Q: What surface of the target does the binder cover?

A: A mostly helical patch, where nonpolar and aromatic side chains lie among polar and positively charged ones. The target is an OsmC-like protein from Imperialibacter, annotated as a predicted redox regulator of disulfide bond formation, and the binder is a 65-residue miniprotein. All structures and changes in binding here are computed, and none has been checked by measurement.

Q: The target sequence is: MAEATVTPNDANFQVSAKIRQHEVMLDEPEDKGGGDTAPTPSEFVCASLAACTTITLQMYIQHKGWEASVESVNVVYETVDGVGTFRRKVVLAGYTQEQLPRLTSVANSCPIHKMLSKANPIDTEIN

The binder starts as: DPYYSEEQLEEFRGMSPAEQIALLLDFWESRGYDSYARELRADPGQDLEDVFDTMMFFNEFDKNQ

This is the structural model for those sequences.
Amino acid sequence: MAEATVTPNDANFQVSAKIRQHEVMLDEPEDKGGGDTAPTPSEFVCASLAACTTITLQMYIQHKGWEASVESVNVVYETVDGVGTFRRKVVLAGYTQEQLPRLTSVANSCPIHKMLSKANPIDTEIN
Amino acid sequence: DPYYSEEQLEEFRGMSPAEQIALLLDFWESRGYDSYARELRADPGQDLEDVFDTMMFFNEFDKNQ
């Protein structure tokens, strides 16, 4: 189970997220009326997918005892013709050509990838 | 802790290839690993023990998330 509680701060559009014992801020850019003091909600979604991809690959590489490593994962979310798309770029080092198909499949199997690539019900209760 | 015991591996090895494929497909499909399911259906002659190893990695990984 994952849980987060968000409360607004006094600064316009700035919010604090409390996640177990951790706290992070989110905001909006100045041209949208925010303070640009923290990443946006959609930027955190991109970061979550990138982090999940990195960690899943690292765990699999360790499991196999391979010499490969993850150098970076970049994620962009954009809308084309009304359809949102995540575009992910994974930079690996030290892998062999034989390992690459498996590493590709592993990257596509991280929990956040699976969560984002299917429809999920969102149940809303107000008051 | 390895992702599976020698007993689990020997149990898998004791299955027929058809039973092995059925077990692997059931896991892939029921856990939302659709690309692995498609790859196994497209190439059922691949190294099924390596596929089992990968399945057990994701089985243990799913427990820790």

The first round puts valine in place of Tyr3, phenylalanine in place of Trp28, aspartate in place of Glu39 and methionine in place of Phe61. What changes?

A: On the target, Tyr3 rests against His63, Glu39 hydrogen-bonds to Ser105, and Phe61 covers Thr56, Met59 and Pro111; Trp28 has no lasting partner. Predicted affinity increases, making this the working design. Val3 keeps His63, Phe28 stays off the interface, Asp39 loses its bond, and Met61 keeps Thr56 and Pro111. Flexible methionine may suit that patch, but no single mutation can be credited.

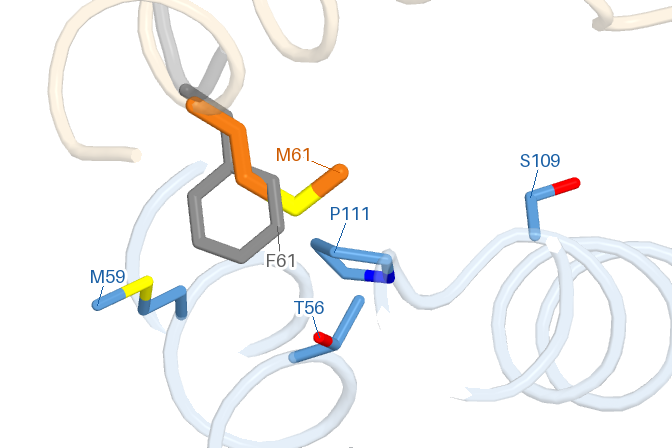
Methionine in place of Phe61, with the old side chain gray, the new one orange, and the target's Thr56, Met59, Ser109 and Pro111 blue. Each close-up shows one of several predicted models, with close polar atoms joined by dashes; the discussion ignores those that don't recur across predictions.

Q: What about histidine in place of Met61?

A: Met61, on helix 4, lies against the target's Thr56 and Pro111. The variant is a poorer predicted binder, so methionine stays. Histidine reaches Met59 and Pro111 but leaves Thr56; a polar ring probably suits this largely nonpolar spot less well.

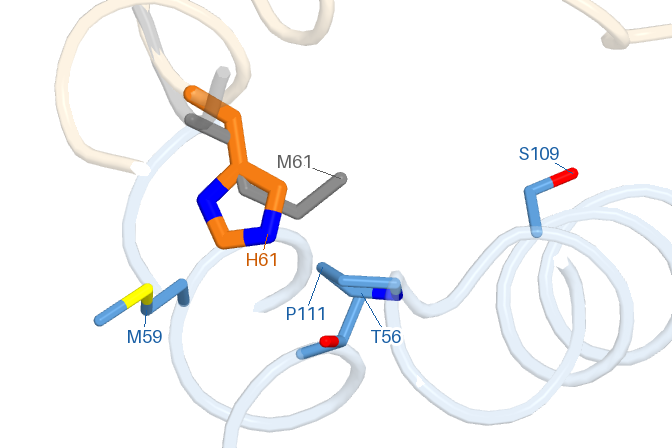
Histidine in place of Met61, near the target's Thr56, Met59, Ser109 and Pro111.

Q: And aspartate in place of Gly45?

A: Gly45 sits in a loop, clear of the target. Predicted affinity is essentially unchanged, and glycine remains. Aspartate finds no partner either, which probably explains the indifference.

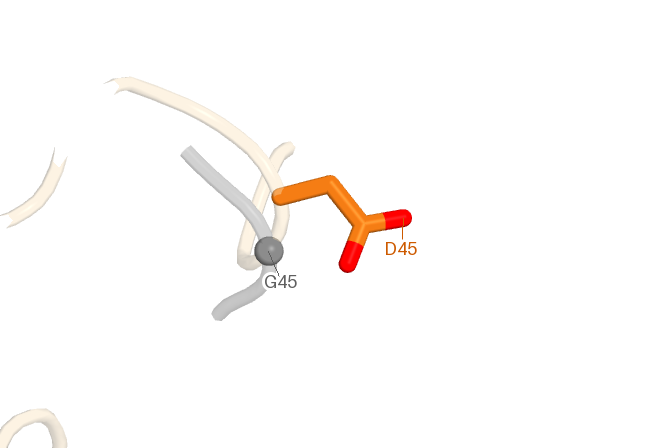
Aspartate in place of Gly45, with no target residue close enough to draw.

Q: What does asparagine in place of Thr54 do?

A: Thr54, on helix 4, hydrogen-bonds to the target's Tyr60 and Arg102. The mutation is predicted to improve binding and is kept. Asparagine retains those bonds and also nestles against both residues, perhaps a closer fit in this setting. Nearby, the binder's Tyr36 trades its hydrogen bonds for contact with Arg102.

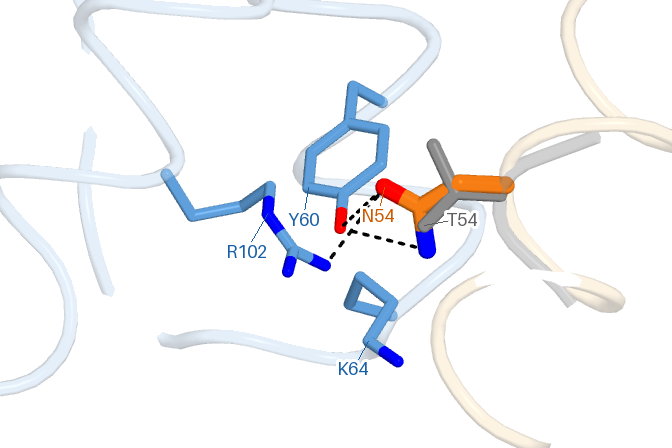
Asparagine in place of Thr54, beside the target's Tyr60, Lys64 and Arg102.

Q: Next come proline in place of Asp53, leucine in place of Phe57 and leucine in place of Gln65.

A: Asp53 bonds to the target's His63 and Lys64, Phe57 lies across Met59, Tyr60 and His63, and Gln65 meets Met1 and Pro111. By the model, the variant is far less likely to bind, and it is dropped. No reliable bound arrangement emerges. Proline may disrupt helix 4 besides removing a salt bridge, though the other mutations could contribute.

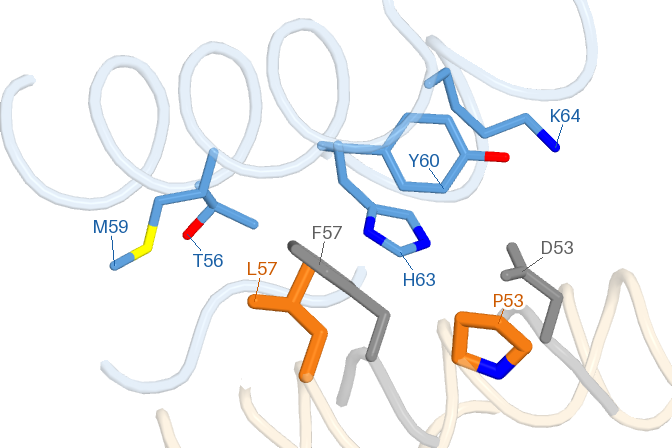
Leucine in place of Phe57 and proline in place of Asp53, near the target's Thr56, Met59, Tyr60, His63 and Lys64.

Q: How does glutamate in place of Asp39 fare?

A: Asp39, on helix 3, by now hydrogen-bonds to the target's Ser105. Predicted affinity increases, so the original glutamate returns to the working design. It makes the same bond, which leaves the gain unexplained, although a longer side chain may bring its negative charge nearer the target's Arg102.

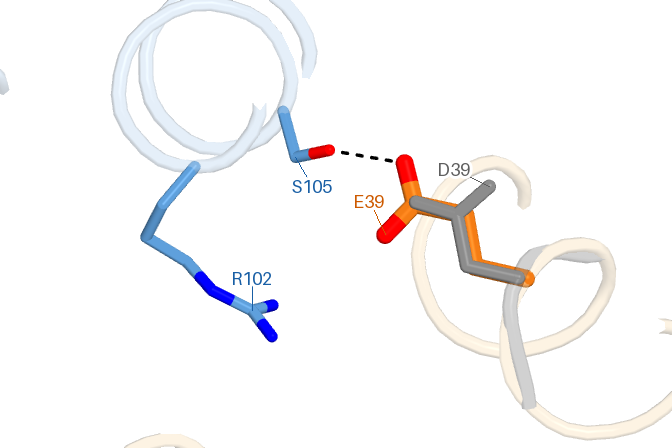
Glutamate in place of Asp39, with the target's Arg102 and Ser105.

Q: Now take tyrosine in place of Val3, leucine in place of Tyr36 and threonine in place of Asn54.

A: Val3 touches the target's His63, Tyr36 leans on Arg102 and Ser105, and Asn54 at this stage bonds to Tyr60. The result is a better predicted binder, and all three carry forward. Tyr3 keeps His63, Leu36 keeps Ser105, and Thr54 bonds to Tyr60 and Arg102. The binder's Ser35 newly engages Ser105 and Asn108. The smaller leucine may let helix 3 settle closer, but its effect is not isolated.

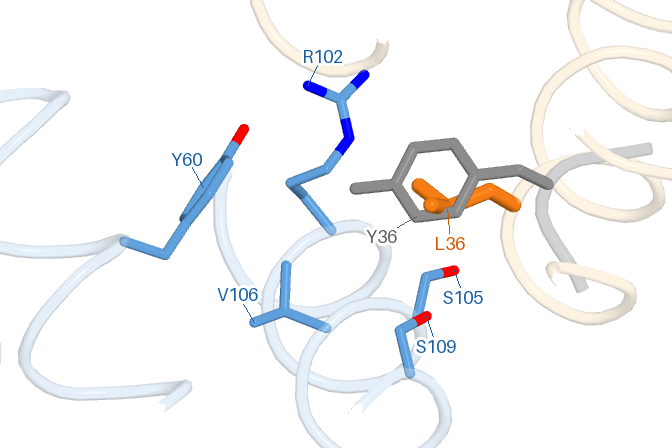
Leucine in place of Tyr36, among the target's Tyr60, Arg102, Ser105, Val106 and Ser109.

Q: What of alanine in place of Glu39, tyrosine in place of Phe57 and serine in place of Gln65?

A: Glu39 now forms a salt bridge with the target's Arg102 while bonding to Ser105. Phe57 covers Met59, Tyr60 and His63, and Gln65 meets Met1 and Pro111. The set is predicted to impair binding and is discarded. Ala39 only grazes Ser105, Tyr57 loses Met59, and Ser65 drifts free. Any of these losses could matter.

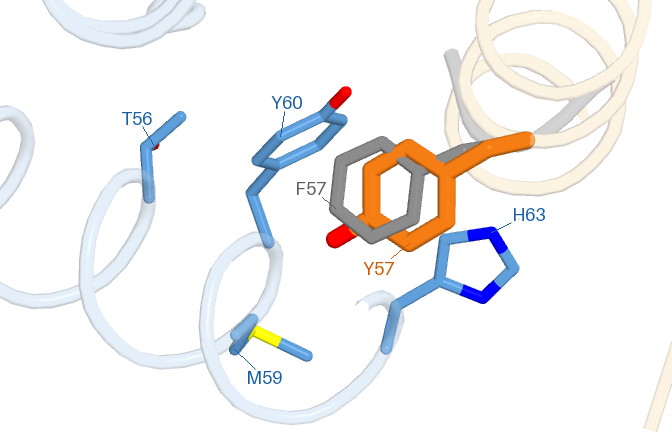
Tyrosine in place of Phe57, facing the target's Thr56, Met59, Tyr60 and His63.

Q: And tyrosine in place of Pro2, aspartate in place of Glu39 and phenylalanine in place of Met61?

A: Pro2 has no regular partner, Glu39 holds the target's Arg102 and Ser105, and Met61 covers Thr56, Met59 and Pro111. Predicted affinity decreases, so none is kept. Tyr2 brushes His63 and Phe61 keeps methionine's partners, but Asp39 loses the salt bridge. That is a plausible cause, given the earlier preference for glutamate.

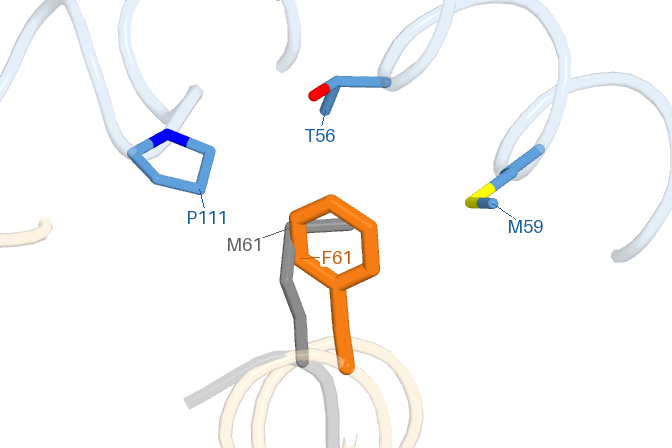
Phenylalanine in place of Met61, against the target's Thr56, Met59 and Pro111.

Q: What happens with serine in place of Phe57?

A: The ring spans the target's Met59, Tyr60 and His63. Predicted affinity decreases sharply, and phenylalanine stays. Serine reaches only His63, presumably too small and polar to cover this hydrophobic stretch.

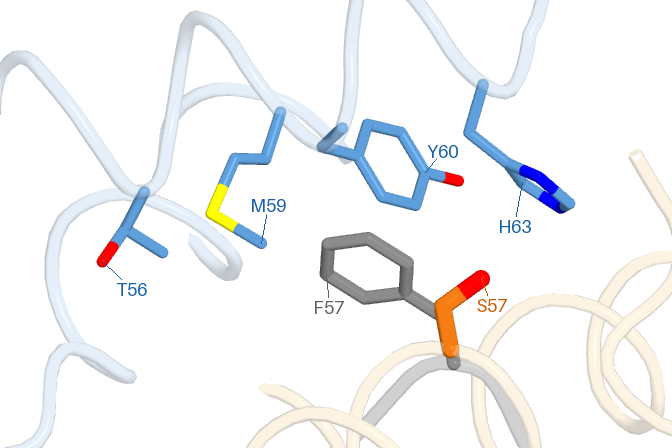
Serine in place of Phe57, opposite the target's Thr56, Met59, Tyr60 and His63.

Q: Consider leucine in place of Tyr3, alanine in place of Ser35, tyrosine in place of Glu39 and tyrosine in place of Phe57.

A: Tyr3 touches the target's His63, Ser35 bonds to Ser105 and Asn108, Glu39 holds Arg102 and Ser105, and Phe57 occupies its usual patch. This is a much poorer predicted binder and is set aside. Leu3 and Tyr57 keep their partners, with Tyr57 adding a bond to Tyr60's backbone. Ala35 and Tyr39 still touch the target but lose their polar bonds, which may be the main cost.

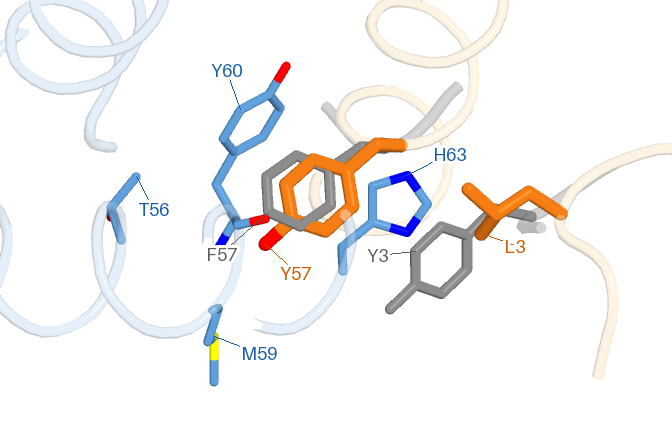
Tyrosine in place of Phe57 and leucine in place of Tyr3, near the target's Thr56, Met59, Tyr60 and His63.

Q: How about tyrosine in place of Asp1, leucine in place of Tyr33, tyrosine in place of Phe57 and methionine in place of Phe58?

A: Asp1 skims the target's His63, and Tyr33 lies against Ser109 and bonds to Lys114. Phe57 covers Met59, Tyr60 and His63, while Phe58 covers Thr56, Val106 and Ser109. The model makes this variant far less likely to bind, and the working design stands. Tyr1 has no partner, Leu33 loses Lys114, and Met58 keeps only Val106. Tyr57 gains bonds to the target's backbone, which apparently cannot compensate.

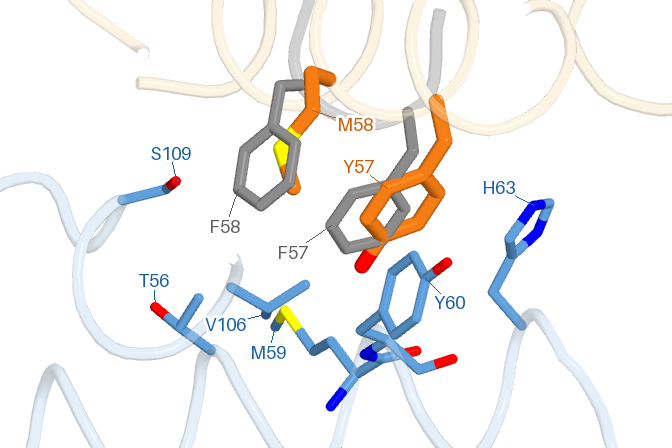
Tyrosine in place of Phe57 and methionine in place of Phe58, with the target's Thr56, Met59, Tyr60, His63, Val106 and Ser109.

Q: What does aspartate in place of Ser35 do?

A: Ser35 hydrogen-bonds to the target's Ser105 and Asn108, using its backbone as well for Ser105. The mutation is predicted to impair binding and is not kept. Aspartate bonds only to Asn108, perhaps because it cannot donate a hydrogen bond as serine's hydroxyl can.

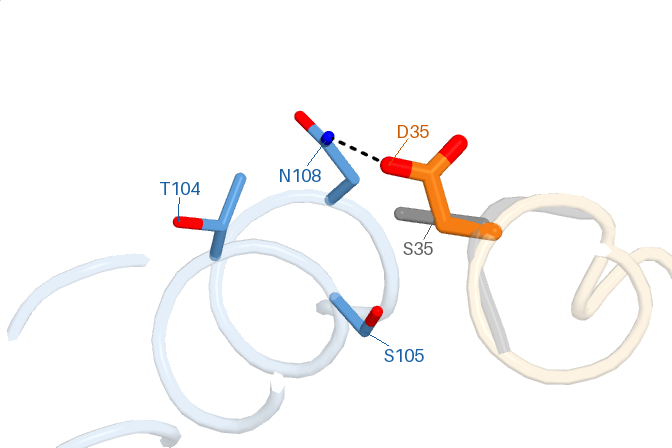
Aspartate in place of Ser35, by the target's Thr104, Ser105 and Asn108.

Q: And glutamate in place of Ser35?

A: Serine starts with the same bonds to the target's Ser105 and Asn108. Predicted affinity decreases here too, so serine remains. Glutamate preserves the backbone bond but makes none through its side chain. Both results suggest that a small, neutral hydroxyl fits better than an acid.

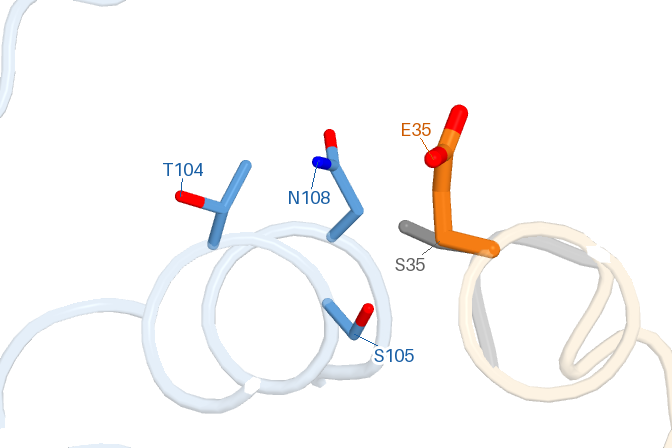
Glutamate in place of Ser35, by the target's Thr104, Ser105 and Asn108.

Q: Next are alanine in place of Asp1, phenylalanine in place of Tyr3, proline in place of Val51 and proline in place of Phe58.

A: Asp1 and Tyr3 lie by the target's His63, Val51 grazes Arg102, and Phe58 covers Thr56, Val106 and Ser109. The variant is much less likely to bind, by the model, and is dropped. It cannot be placed on the target with confidence. The prolines probably distort helix 4, since they lack the backbone hydrogen a helix needs.

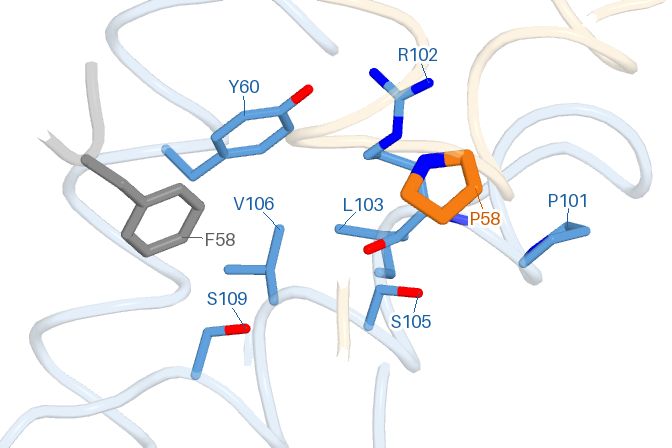
Proline in place of Phe58, laid onto the earlier design's pose near the target's Tyr60, Arg102, Ser105, Val106 and Ser109.

Q: What about leucine in place of Asp1?

A: Asp1 only skims the target's His63. Predicted affinity holds about level, and aspartate stays. Leucine's contact is just as faint, so this terminus seems to matter little.

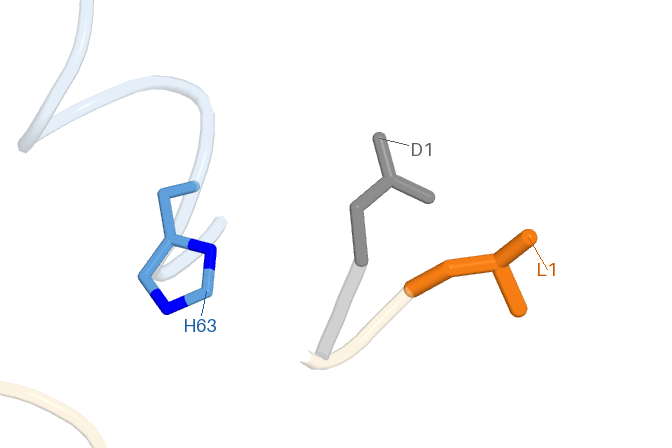
Leucine in place of Asp1, near the target's His63.

Q: And phenylalanine in place of Tyr3 alone?

A: Tyr3 rests against the target's His63. The variant is about as likely to bind, by the model, and tyrosine is retained. Phenylalanine makes the same contact, suggesting the hydroxyl is dispensable.

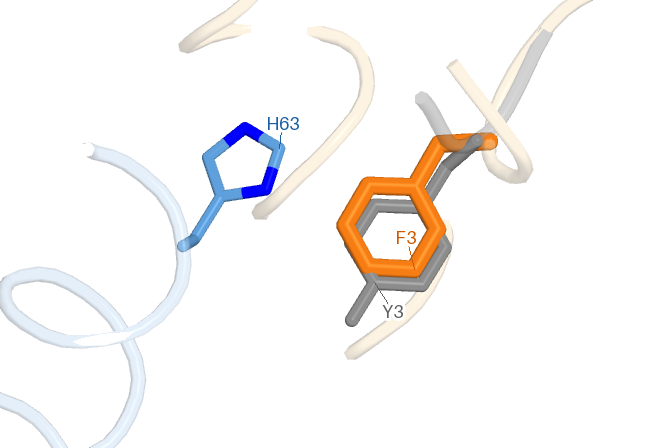
Phenylalanine in place of Tyr3, beside the target's His63.

Q: How does histidine in place of Phe58 fare?

A: Phe58 sits against the target's Thr56, Val106 and Ser109. The mutation is predicted to impair binding severely and is discarded. Histidine hardly reaches Val106 and Ser109, and the binder's Met61 loses Thr56 and Pro111. The larger nonpolar ring probably helps seat this end of helix 4.

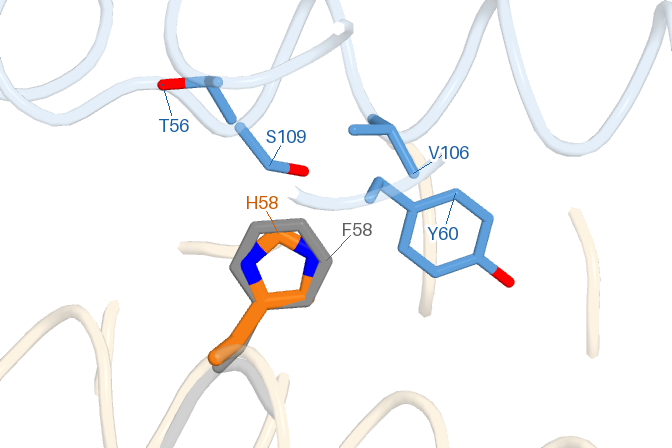
Histidine in place of Phe58, among the target's Thr56, Tyr60, Val106 and Ser109.

Q: What about valine in place of Pro2, leucine in place of Tyr33, asparagine in place of Asp50 and isoleucine in place of Phe57?

A: Pro2 is free, Tyr33 meets the target's Ser109 and Lys114, Asp50 forms salt bridges with Lys64 and Arg102, and Phe57 covers Met59, Tyr60 and His63. Predicted affinity decreases steeply, leaving the working design as it is. Val2 stays free, Leu33 loses Lys114, Asn50 keeps only a hydrogen bond to Lys64, and Ile57 trades Met59 for Lys64. Lost charge pairing and poorer packing may both contribute.

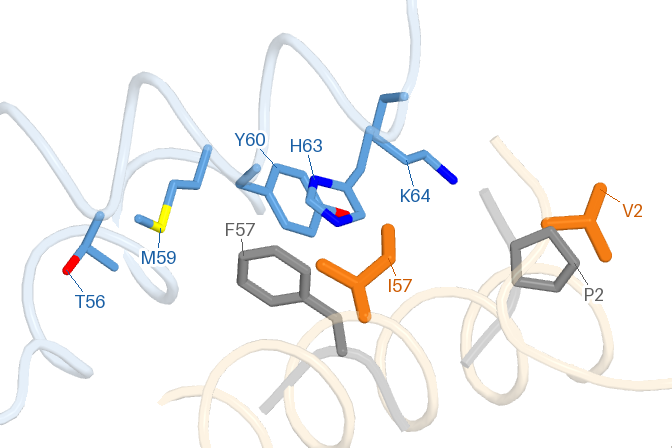
Isoleucine in place of Phe57 and valine in place of Pro2, with the target's Thr56, Met59, Tyr60, His63 and Lys64.

Q: Which design is best overall?

A: The one from the seventh round: DPYYSEEQLEEFRGMSPAEQIALLLDFFESRGYDSLARELRADPGQDLEDVFDTMMFFNEMDKNQ

It is a far better predicted binder than the start, with a confidently modelled interface. Its net mutations are phenylalanine in place of Trp28, leucine in place of Tyr36 and methionine in place of Phe61.

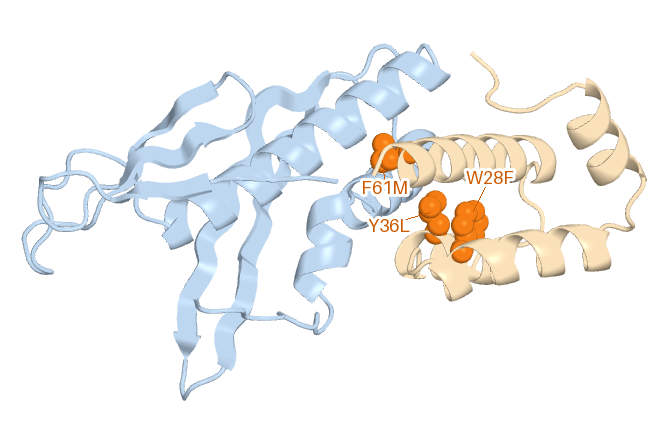
The final complex, with the target pale blue, the binder pale orange, and side chains that differ from the start as orange spheres.

Q: So what does this target want from a binder?

A: The predictions favor a nonpolar face on helix 4: Phe57 over the target's Met59, Tyr60 and His63, Phe58 against Thr56, Val106 and Ser109, and Met61 by Pro111. Around it, they favor a long acidic side chain at binder position 39 for Arg102 and a small hydroxyl at 35 for Ser105 and Asn108, with leucine at 36 fitting alongside. Position 54 accepts threonine or asparagine as a partner for Tyr60.

The binder's Asp50, Asp53 and Asp62 pair with the target's Lys64, Arg102 and Lys114, and its Tyr33 bonds to Lys114, though none is tested alone. Binder positions 1 and 45 look tolerant, as does the choice between tyrosine and phenylalanine at 3. The predictions argue against serine at 57, histidine at 58 or 61, acids at 35 and, judging from combined mutations, proline within helix 4.